Nanobody variants against a NIPSNAP domain-containing protein

The target is a NIPSNAP domain-containing protein, possibly a single domain of it. The site is mostly helical, with a short stretch of strand and some loop residues beside it. All structures and binding outcomes here are computed predictions, with no measured affinities behind them.

Target sequence: MLVEQRTYWLKPGSVSTFLSLYEAEGLAIQAGALGRLLGYYFSETGDLNRVIQLWGFDSFEDRTRRKAILSGNPQWKSFVGRAGSMIERQSTELLTPAPFSPVS

Starting nanobody (VHH) sequence: DVQLVESGGGLVQAGGSLRLSCAASGFTGPAGWMYWGRQAPGKGREWVSGISLRGDRIAYAKSVKGRFTISRDNAKNTLYLQMNNLKPEDTALYYCARLVDDTYVRVYWGQGTQVTVSS

A model of the two together, with the target as the first chain:
């Protein structure tokens, strides 16, 4: 399994608003396209105003295919149009699960 | 086996109403958000509406707000969509979806029920 960690740095004070909008309107679209949401977190300490997501894929090719499905979805584009102004910075990292990871 | 089965679709004239149902069965994990989506011919899937487990949070797509009402009956494991003042552009395959949160978050989809609105 290939794991993608996505990090958003949100505008100060917008974490609760972003999570509420995402849960109602974006989560099912993104999870339906990408397949496996392993975890979704927001920061309690350190760099505040972050959300951190972990997504599971079968392979790099599976990730490429699923991300194309997501980016081509009009409702996803509409969600990003409403939510994107809250995102100041974002990053992605590709990870391999250790053998003892709860999901591998 | 888990199933989501939609019903209540059909042919209706513009201005008419339909009530869709989505019966859920075989789910053993915690209940979560449920959603309605639709797919018009030649178009991608479109999110329509969502409702939280307790029904205290509800959201609608702009194109259906004020005309459609989502509800759920947790005792019957059934999701509903009341569609009023239907328009030809509402013509689509309507499907329900359910979040399940056990090992990881997943979305289960129904096969859909056809709604056709004639002018």
């Amino acid at each position: 399994m290939l794991v993608e960690q996505r990090t958003y740095w949100l505008k100060p004070g917008s974490v609760s608003t972003f999570l509420s909008l995402y849960e109602a309107e974006g989560l099912a679209i993104q999870a339906g396209a990408l397949g496996r949401l392993l975890g979704y977190y927001f920061s309690e300490t350190g760099d505040l105003n972050r959300v951190i997501q972990l997504w599971g894929f079968d392979s790099f090719e599976d990730r490429t295919r699923r991300k194309a499905i997501l980016s081509g979805n009009p409702q996803w584009k509409s969600f990003v149009g409403r939510a994107g102004s809250m995102i100041e910075r974002q990053s992605t990292e590709l990870l391999t699960p250790a053998p003892f990871s709860p999901v591998s | 086996d888990v199933q989501l089965v939609e019903s209540g679709g059909g042919l209706v004239q513009a201005g008419g109403s339909l009530r869709l149902s989505c019966a859920a069965s075989g789910f053993t994990g915690p209940a979560g958000w449920m959603y309605w989506g639709r797919q018009a011919p030649g178009k991608g899937r479109e999110w329509v509406s969502g409702i939280s487990l307790r029904g205290d949070r509800i959201a609608y797509a702009k194109s259906v707000k004020g005309r459609f009402t989502i509800s759920r009956d947790n005792a019957k494991n059934t999701l509903y969509l009341q569609m009023n003042n239907l328009k030809p552009e509402d013509t689509a395959l309507y499907y329900c979806a359910r979040l399940v949160d056990d090992t990881y978050v997943r979305v289960y989809w129904g096969q859909g029920t056809q709604v056709t609105v004639s002018s």

Numbering is sequential along each chain and follows no antibody scheme. In the starting model, the binder's Trp33 and Tyr35 (CDR1) and Arg57 (CDR2) gather around target Glu23 on a helix. CDR3 lies against the same helix and extends to target Arg36, Leu37 and Leu38, while the framework adds contacts through Glu46, Trp47 and Trp109. Each trial makes one swap in the running best, which at first is this starting design.

After Tyr35Met, in CDR1, the predicted affinity for the target is lower. Tyr35 hydrogen-bonds to the backbone of target Glu23 and rests against target Ala28. The variant cannot be placed reliably on the target, so any explanation is an inference, but methionine has neither the ring nor the hydroxyl.

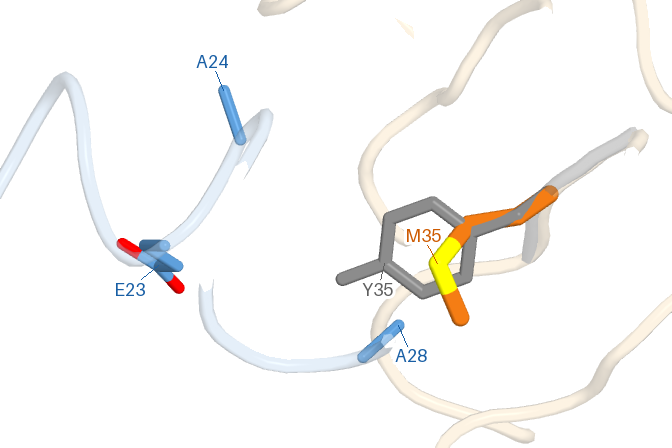
Tyr35Met overlaid on the earlier pose near target Glu23, Ala24 and Ala28, with the old side chain gray, the new one orange and target residues blue. Here and below, any dashes link polar atoms that lie close in one sampled model; some don't hold up in repeat predictions, and the text doesn't count them.

The predicted binding outcome for Tyr35Asp, compared with the running best, is a loss. Again no dependable pose emerges. Aspartate is probably too short to replace the tyrosine's hydrogen bond, and it brings negative charge toward an acidic part of the helix.

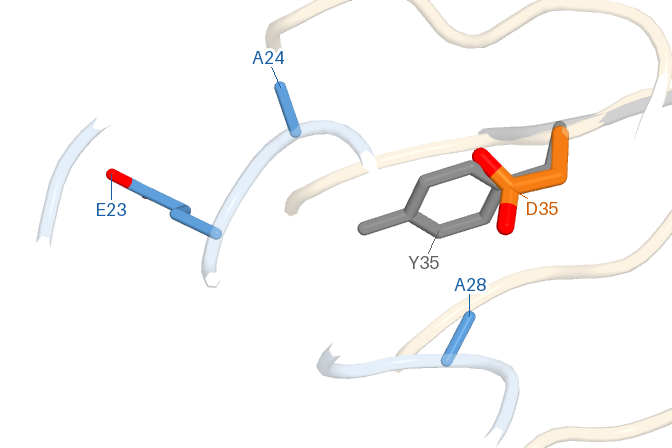
Tyr35Asp overlaid on the earlier pose, with target Glu23, Ala24 and Ala28.

The Trp33Lys variant looks, in the model, like a worse binder than the running best. Trp33 in CDR1 hydrogen-bonds to target Glu23 and covers both it and Ala24. Lysine's contacts are uncertain, but a charge complementary to the glutamate seems a poor substitute for a broad ring.

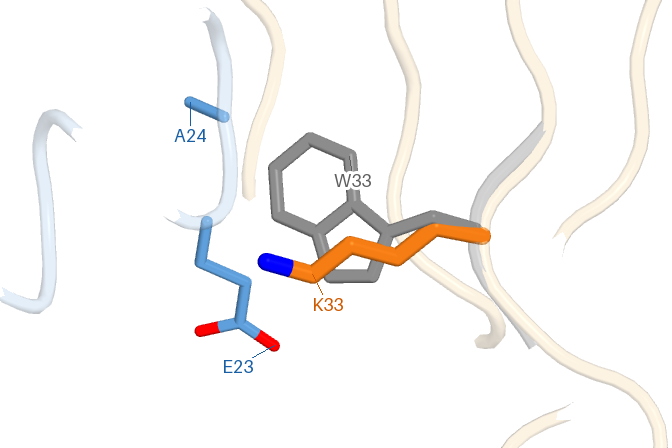
Trp33Lys overlaid on the earlier pose, with target Glu23 and Ala24.

The expected effect of Tyr104Ile on affinity is detrimental. Tyr104 in CDR3 lies against target Arg36 and Leu38, where a loop runs into the strand. The variant has no trustworthy pose, though the result suggests that a compact hydrophobic side chain cannot span these residues as the ring does.

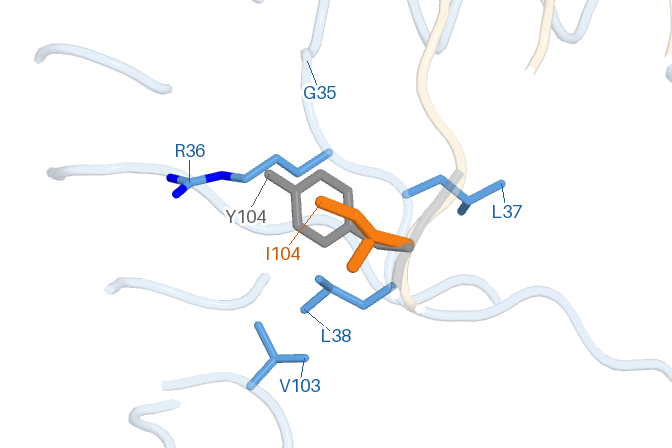
Tyr104Ile overlaid on the earlier pose, with target Arg36, Leu37, Leu38 and neighbors.

Val105Phe is computed to be unfavorable for binding. Val105 in CDR3 makes a backbone-to-backbone hydrogen bond with target Leu37 and also packs against it. Phenylalanine may be too bulky for this close pairing, although the model leaves its position unsettled.

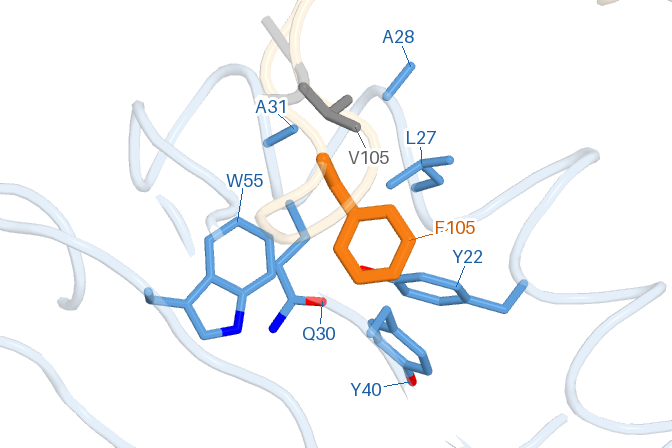
Val105Phe overlaid on the earlier pose, with target residues including Tyr22, Leu27, Tyr40 and Trp55.

After Val107Gln, the modelled affinity drops. Val107 in CDR3 touches target Ala31 and Gly32, small residues whose lack of polar side chains leaves an amide few partners. Burying glutamine there is plausibly costly, but there is no reliable complex to confirm it.

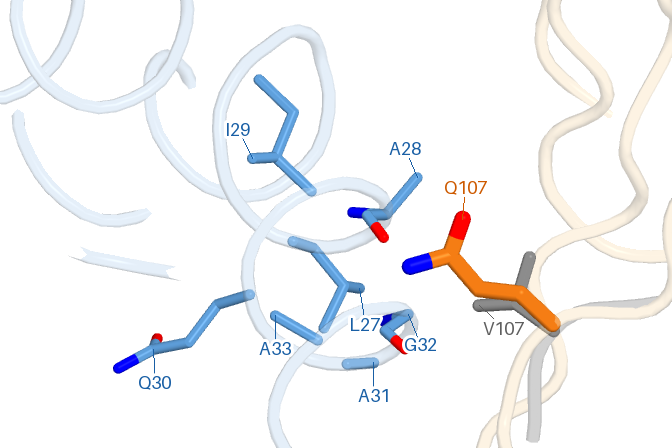
Val107Gln overlaid on the earlier pose, with target Leu27 through Ala33.

For Tyr104Asp, the computed outcome against the running best is a loss. The ring that lies on target Arg36 and Leu38 is gone, and the variant's placement is uncertain. Aspartate could in principle pair with the arginine, but that apparently does not make up for the missing surface.

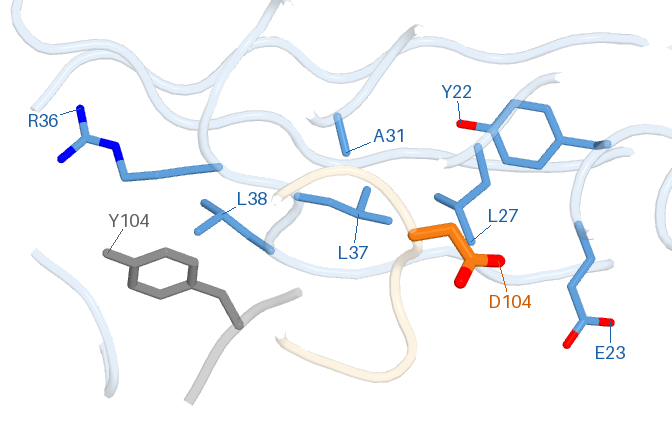
Tyr104Asp overlaid on the earlier pose, with target residues including Arg36, Leu37 and Leu38.

The Trp33Val variant is predicted to be a weaker binder than the running best. Its pose is too doubtful to read contacts from. Valine is hydrophobic, but it is probably too small to cover target Glu23 and Ala24 as tryptophan does.

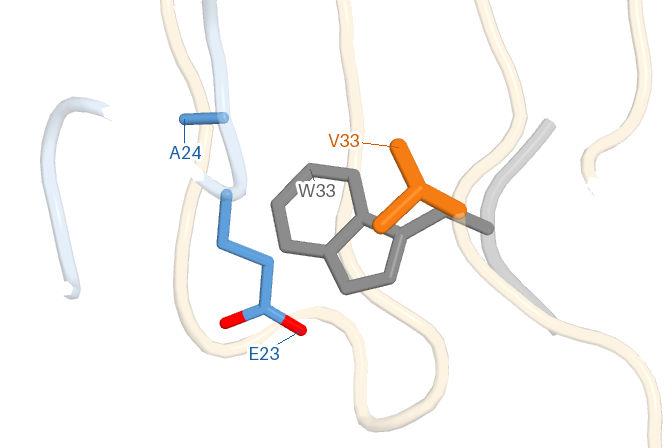
Trp33Val, with target Glu23 and Ala24.

The effect of Val105Asp on predicted affinity is harmful. The model cannot say whether the backbone bond to target Leu37 survives. Aspartate would set a charge against a leucine and is a poor strand former, either of which could account for the loss.

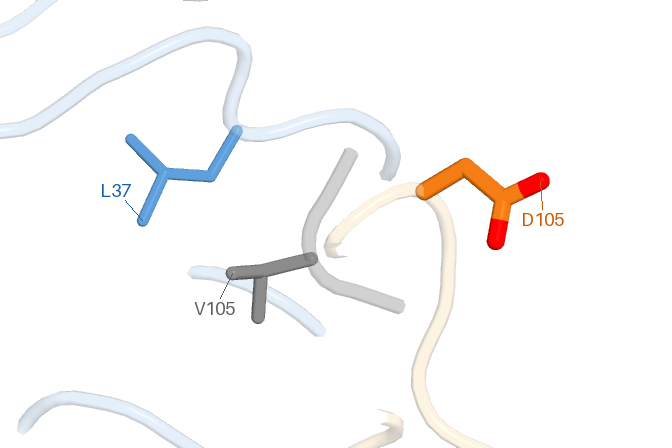
Val105Asp overlaid on the earlier pose, with target Leu37.

Leu99Tyr is modelled as unfavorable for binding the target. Leu99 in CDR3 makes a nonpolar contact with target Leu27. The variant finds no convincing placement, perhaps because a longer, rigid ring fits this spot badly. The starting design is still the running best.

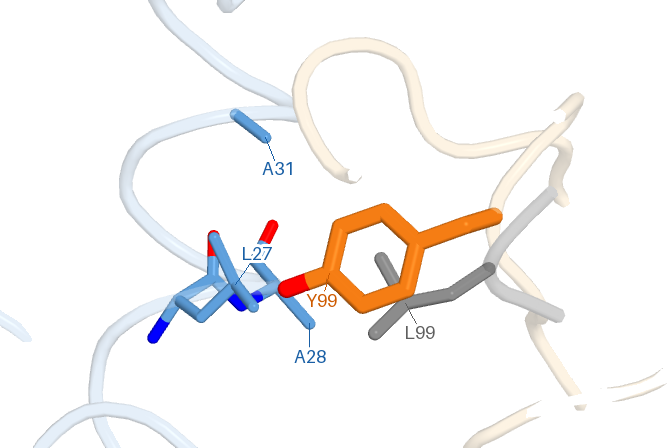
Leu99Tyr overlaid on the earlier pose, with target Leu27, Ala28 and Ala31.

After Asp101Arg, the predicted affinity is far higher. Neither residue at this CDR3 position holds a lasting contact with the target, and elsewhere binder Val107 loses touch with target Gly32, so the contacts do not explain the gain. Reversing the charge might suit the acidic helix at long range or alter the loop's shape. The swap is carried forward.

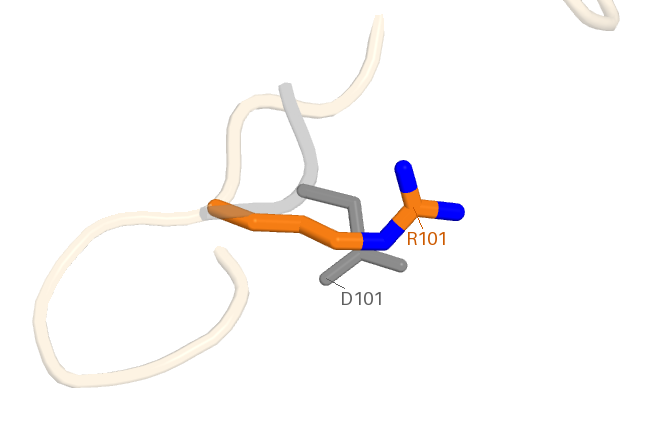
Asp101Arg, with no target residue close enough to be drawn.

The expected binding outcome for Trp33Arg, against the new running best, is a loss. Arginine touches target Glu23 and hydrogen-bonds to its backbone, but no longer covers Ala24. Binder Tyr35 loses its own bond to that backbone, and binder Arg57 lets go of target Ser20, although Val107 regains target Gly32. The swap appears to unsettle its neighbors.

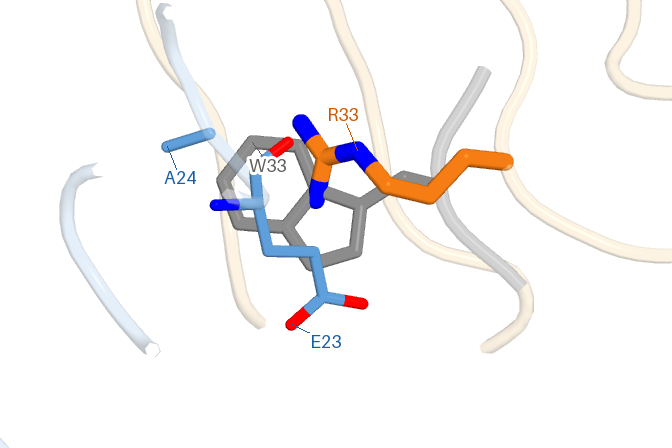
Trp33Arg, with target Glu23 and Ala24.

The Val107Leu variant looks, by prediction, like a better binder than the running best. In that design valine touches target Ala28 and Ala31, whereas leucine touches Ala28 and Gly32. Given the earlier loss with glutamine, the extra length seems useful when it is nonpolar. Leu107 is kept alongside Arg101.

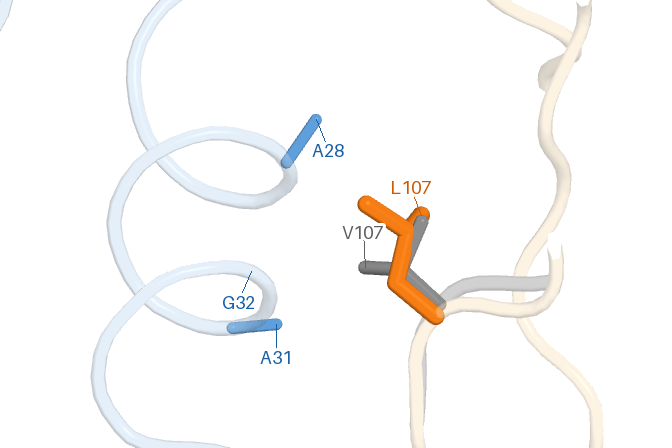
Val107Leu, with target Ala28, Ala31 and Gly32.

The computed effect of Ile58Thr on affinity is beneficial. This CDR2 position has no consistent contact with the target before or after, so the interface offers no direct explanation. A smaller, more polar residue might affect how the adjacent binder residues sit. Thr58 joins the running best.

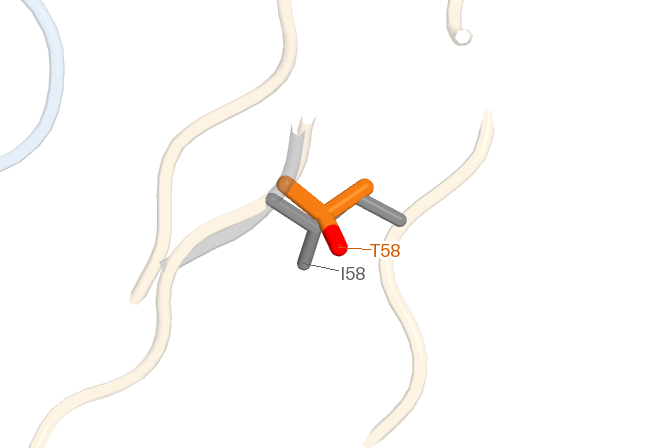
Ile58Thr, with no target residue near enough to be shown.

Trp33Tyr is predicted to have essentially no effect on binding. Tyrosine still covers target Glu23 and Ala24, though the hydrogen bond to Glu23 goes, as does the contact of binder Leu107 with target Gly32. This suggests that the aromatic face matters more than the hydrogen bond. The running best keeps Trp33.

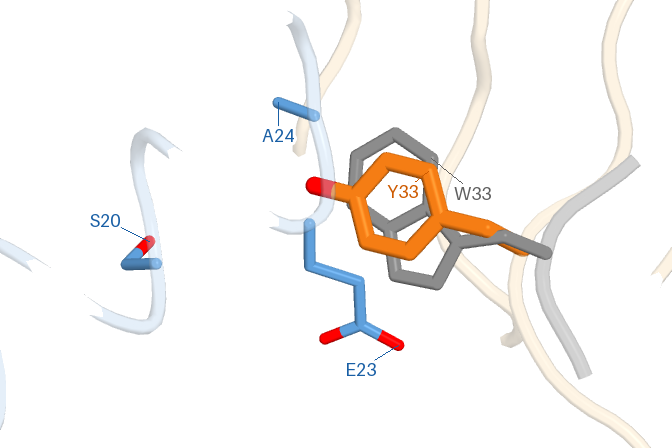
Trp33Tyr, with target Ser20, Glu23 and Ala24.

After Val105Leu, the expected affinity is lower. Leucine keeps both the backbone bond and the packing with target Leu37, so the contacts show no cause. One possibility is that valine's branch at the beta carbon, which leucine lacks, favors the extended backbone used in strand pairing.

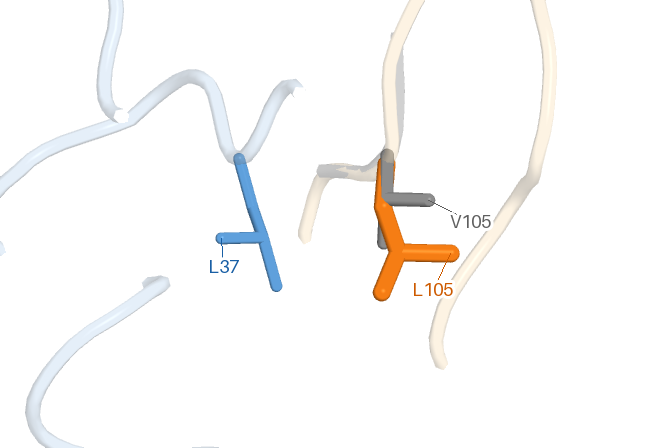
Val105Leu, with target Leu37.

The modelled binding outcome for Val105Ile, relative to the running best, is a wash. The contacts with target Leu37 are again unchanged. Isoleucine is beta-branched like valine, unlike leucine, phenylalanine and aspartate, which supports the idea that shape near the backbone matters here. Val105 stays.

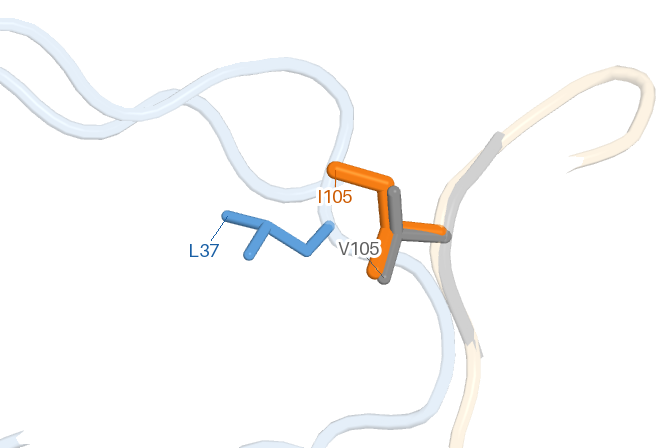
Val105Ile, with target Leu37.

The Trp33Asp variant is predicted to bind far worse than the running best. Aspartate puts a negative charge next to target Glu23 and gives up both the hydrogen bond and the Ala24 contact. Binder Tyr35 also loses its bond to the target backbone, and Leu107 comes off target Gly32. Repulsion probably compounds the loss of the ring.

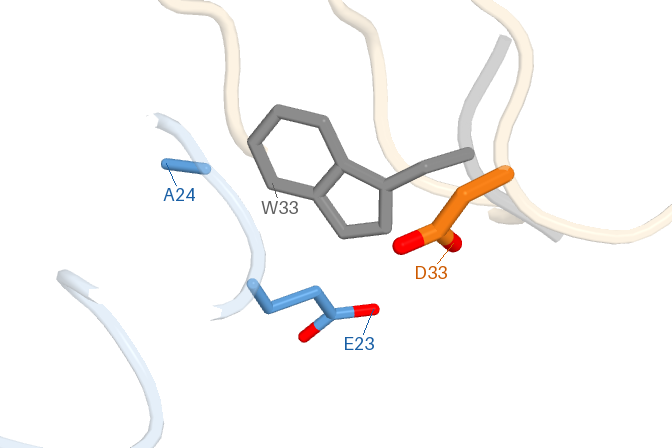
Trp33Asp, with target Glu23 and Ala24.

The expected effect on affinity of Trp33Arg, now in a design carrying Leu107 and Thr58, is strongly detrimental. Arginine again bonds to the backbone of target Glu23 and leaves Ala24, while binder Tyr35 loses its hydrogen bond and Leu107 its contact with target Gory32-side helix end. With both charges faring badly, the missing ring is the likelier common cause.

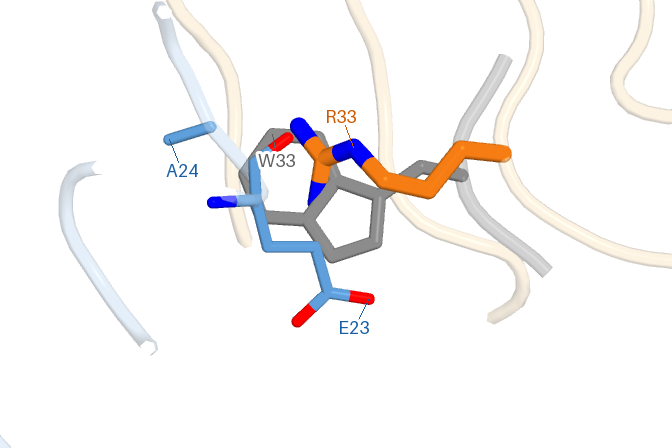
Trp33Arg in the later design, with target Glu23 and Ala24.

The best design overall carries Ile58Thr, Asp101Arg and Val107Leu. It is predicted to bind far better than the start, and its interface is modelled with confidence.

Final sequence: DVQLVESGGGLVQAGGSLRLSCAASGFTGPAGWMYWGRQAPGKGREWVSGISLRGDRTAYAKSVKGRFTISRDNAKNTLYLQMNNLKPEDTALYYCARLVRDTYVRLYWGQGTQVTVSS

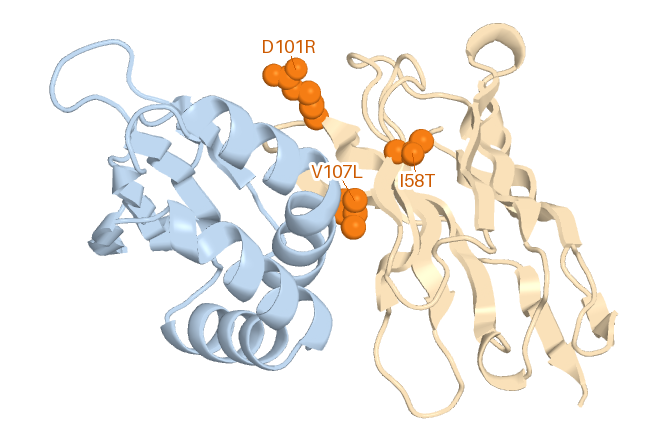
The whole final complex, with the target pale blue, the binder pale orange and the side chains that differ from the start as orange spheres.

The predictions favor a binder that covers the helix with aromatic and aliphatic side chains and pairs with the adjacent strand. Binder position 33 needs a ring, tryptophan or tyrosine, over target Glu23 and Ala24, with Tyr35 bonding to the Glu23 backbone. In CDR3 they favor leucine at 99 against target Leu27, tyrosine at 104 across target Arg36 and Leu38, valine or isoleucine at 105 beside target Leu37, and leucine at 107 over target Ala28 and Gly32. Arginine at 101 and threonine at 58 are favored without any steady contact.

The final interface also uses binder Trp47 on target Glu25, Ile29 and Gln75, Arg57 on target Ser20, Ala59 on target Ala24 and Glu25, and Thr103 on target Val103, though no trial tests these positions. The predictions argue against charged or small residues at 33, methionine or aspartate at 35, isoleucine or aspartate at 104, tyrosine at 99, side chains without a beta branch at 105, and glutamine at 107.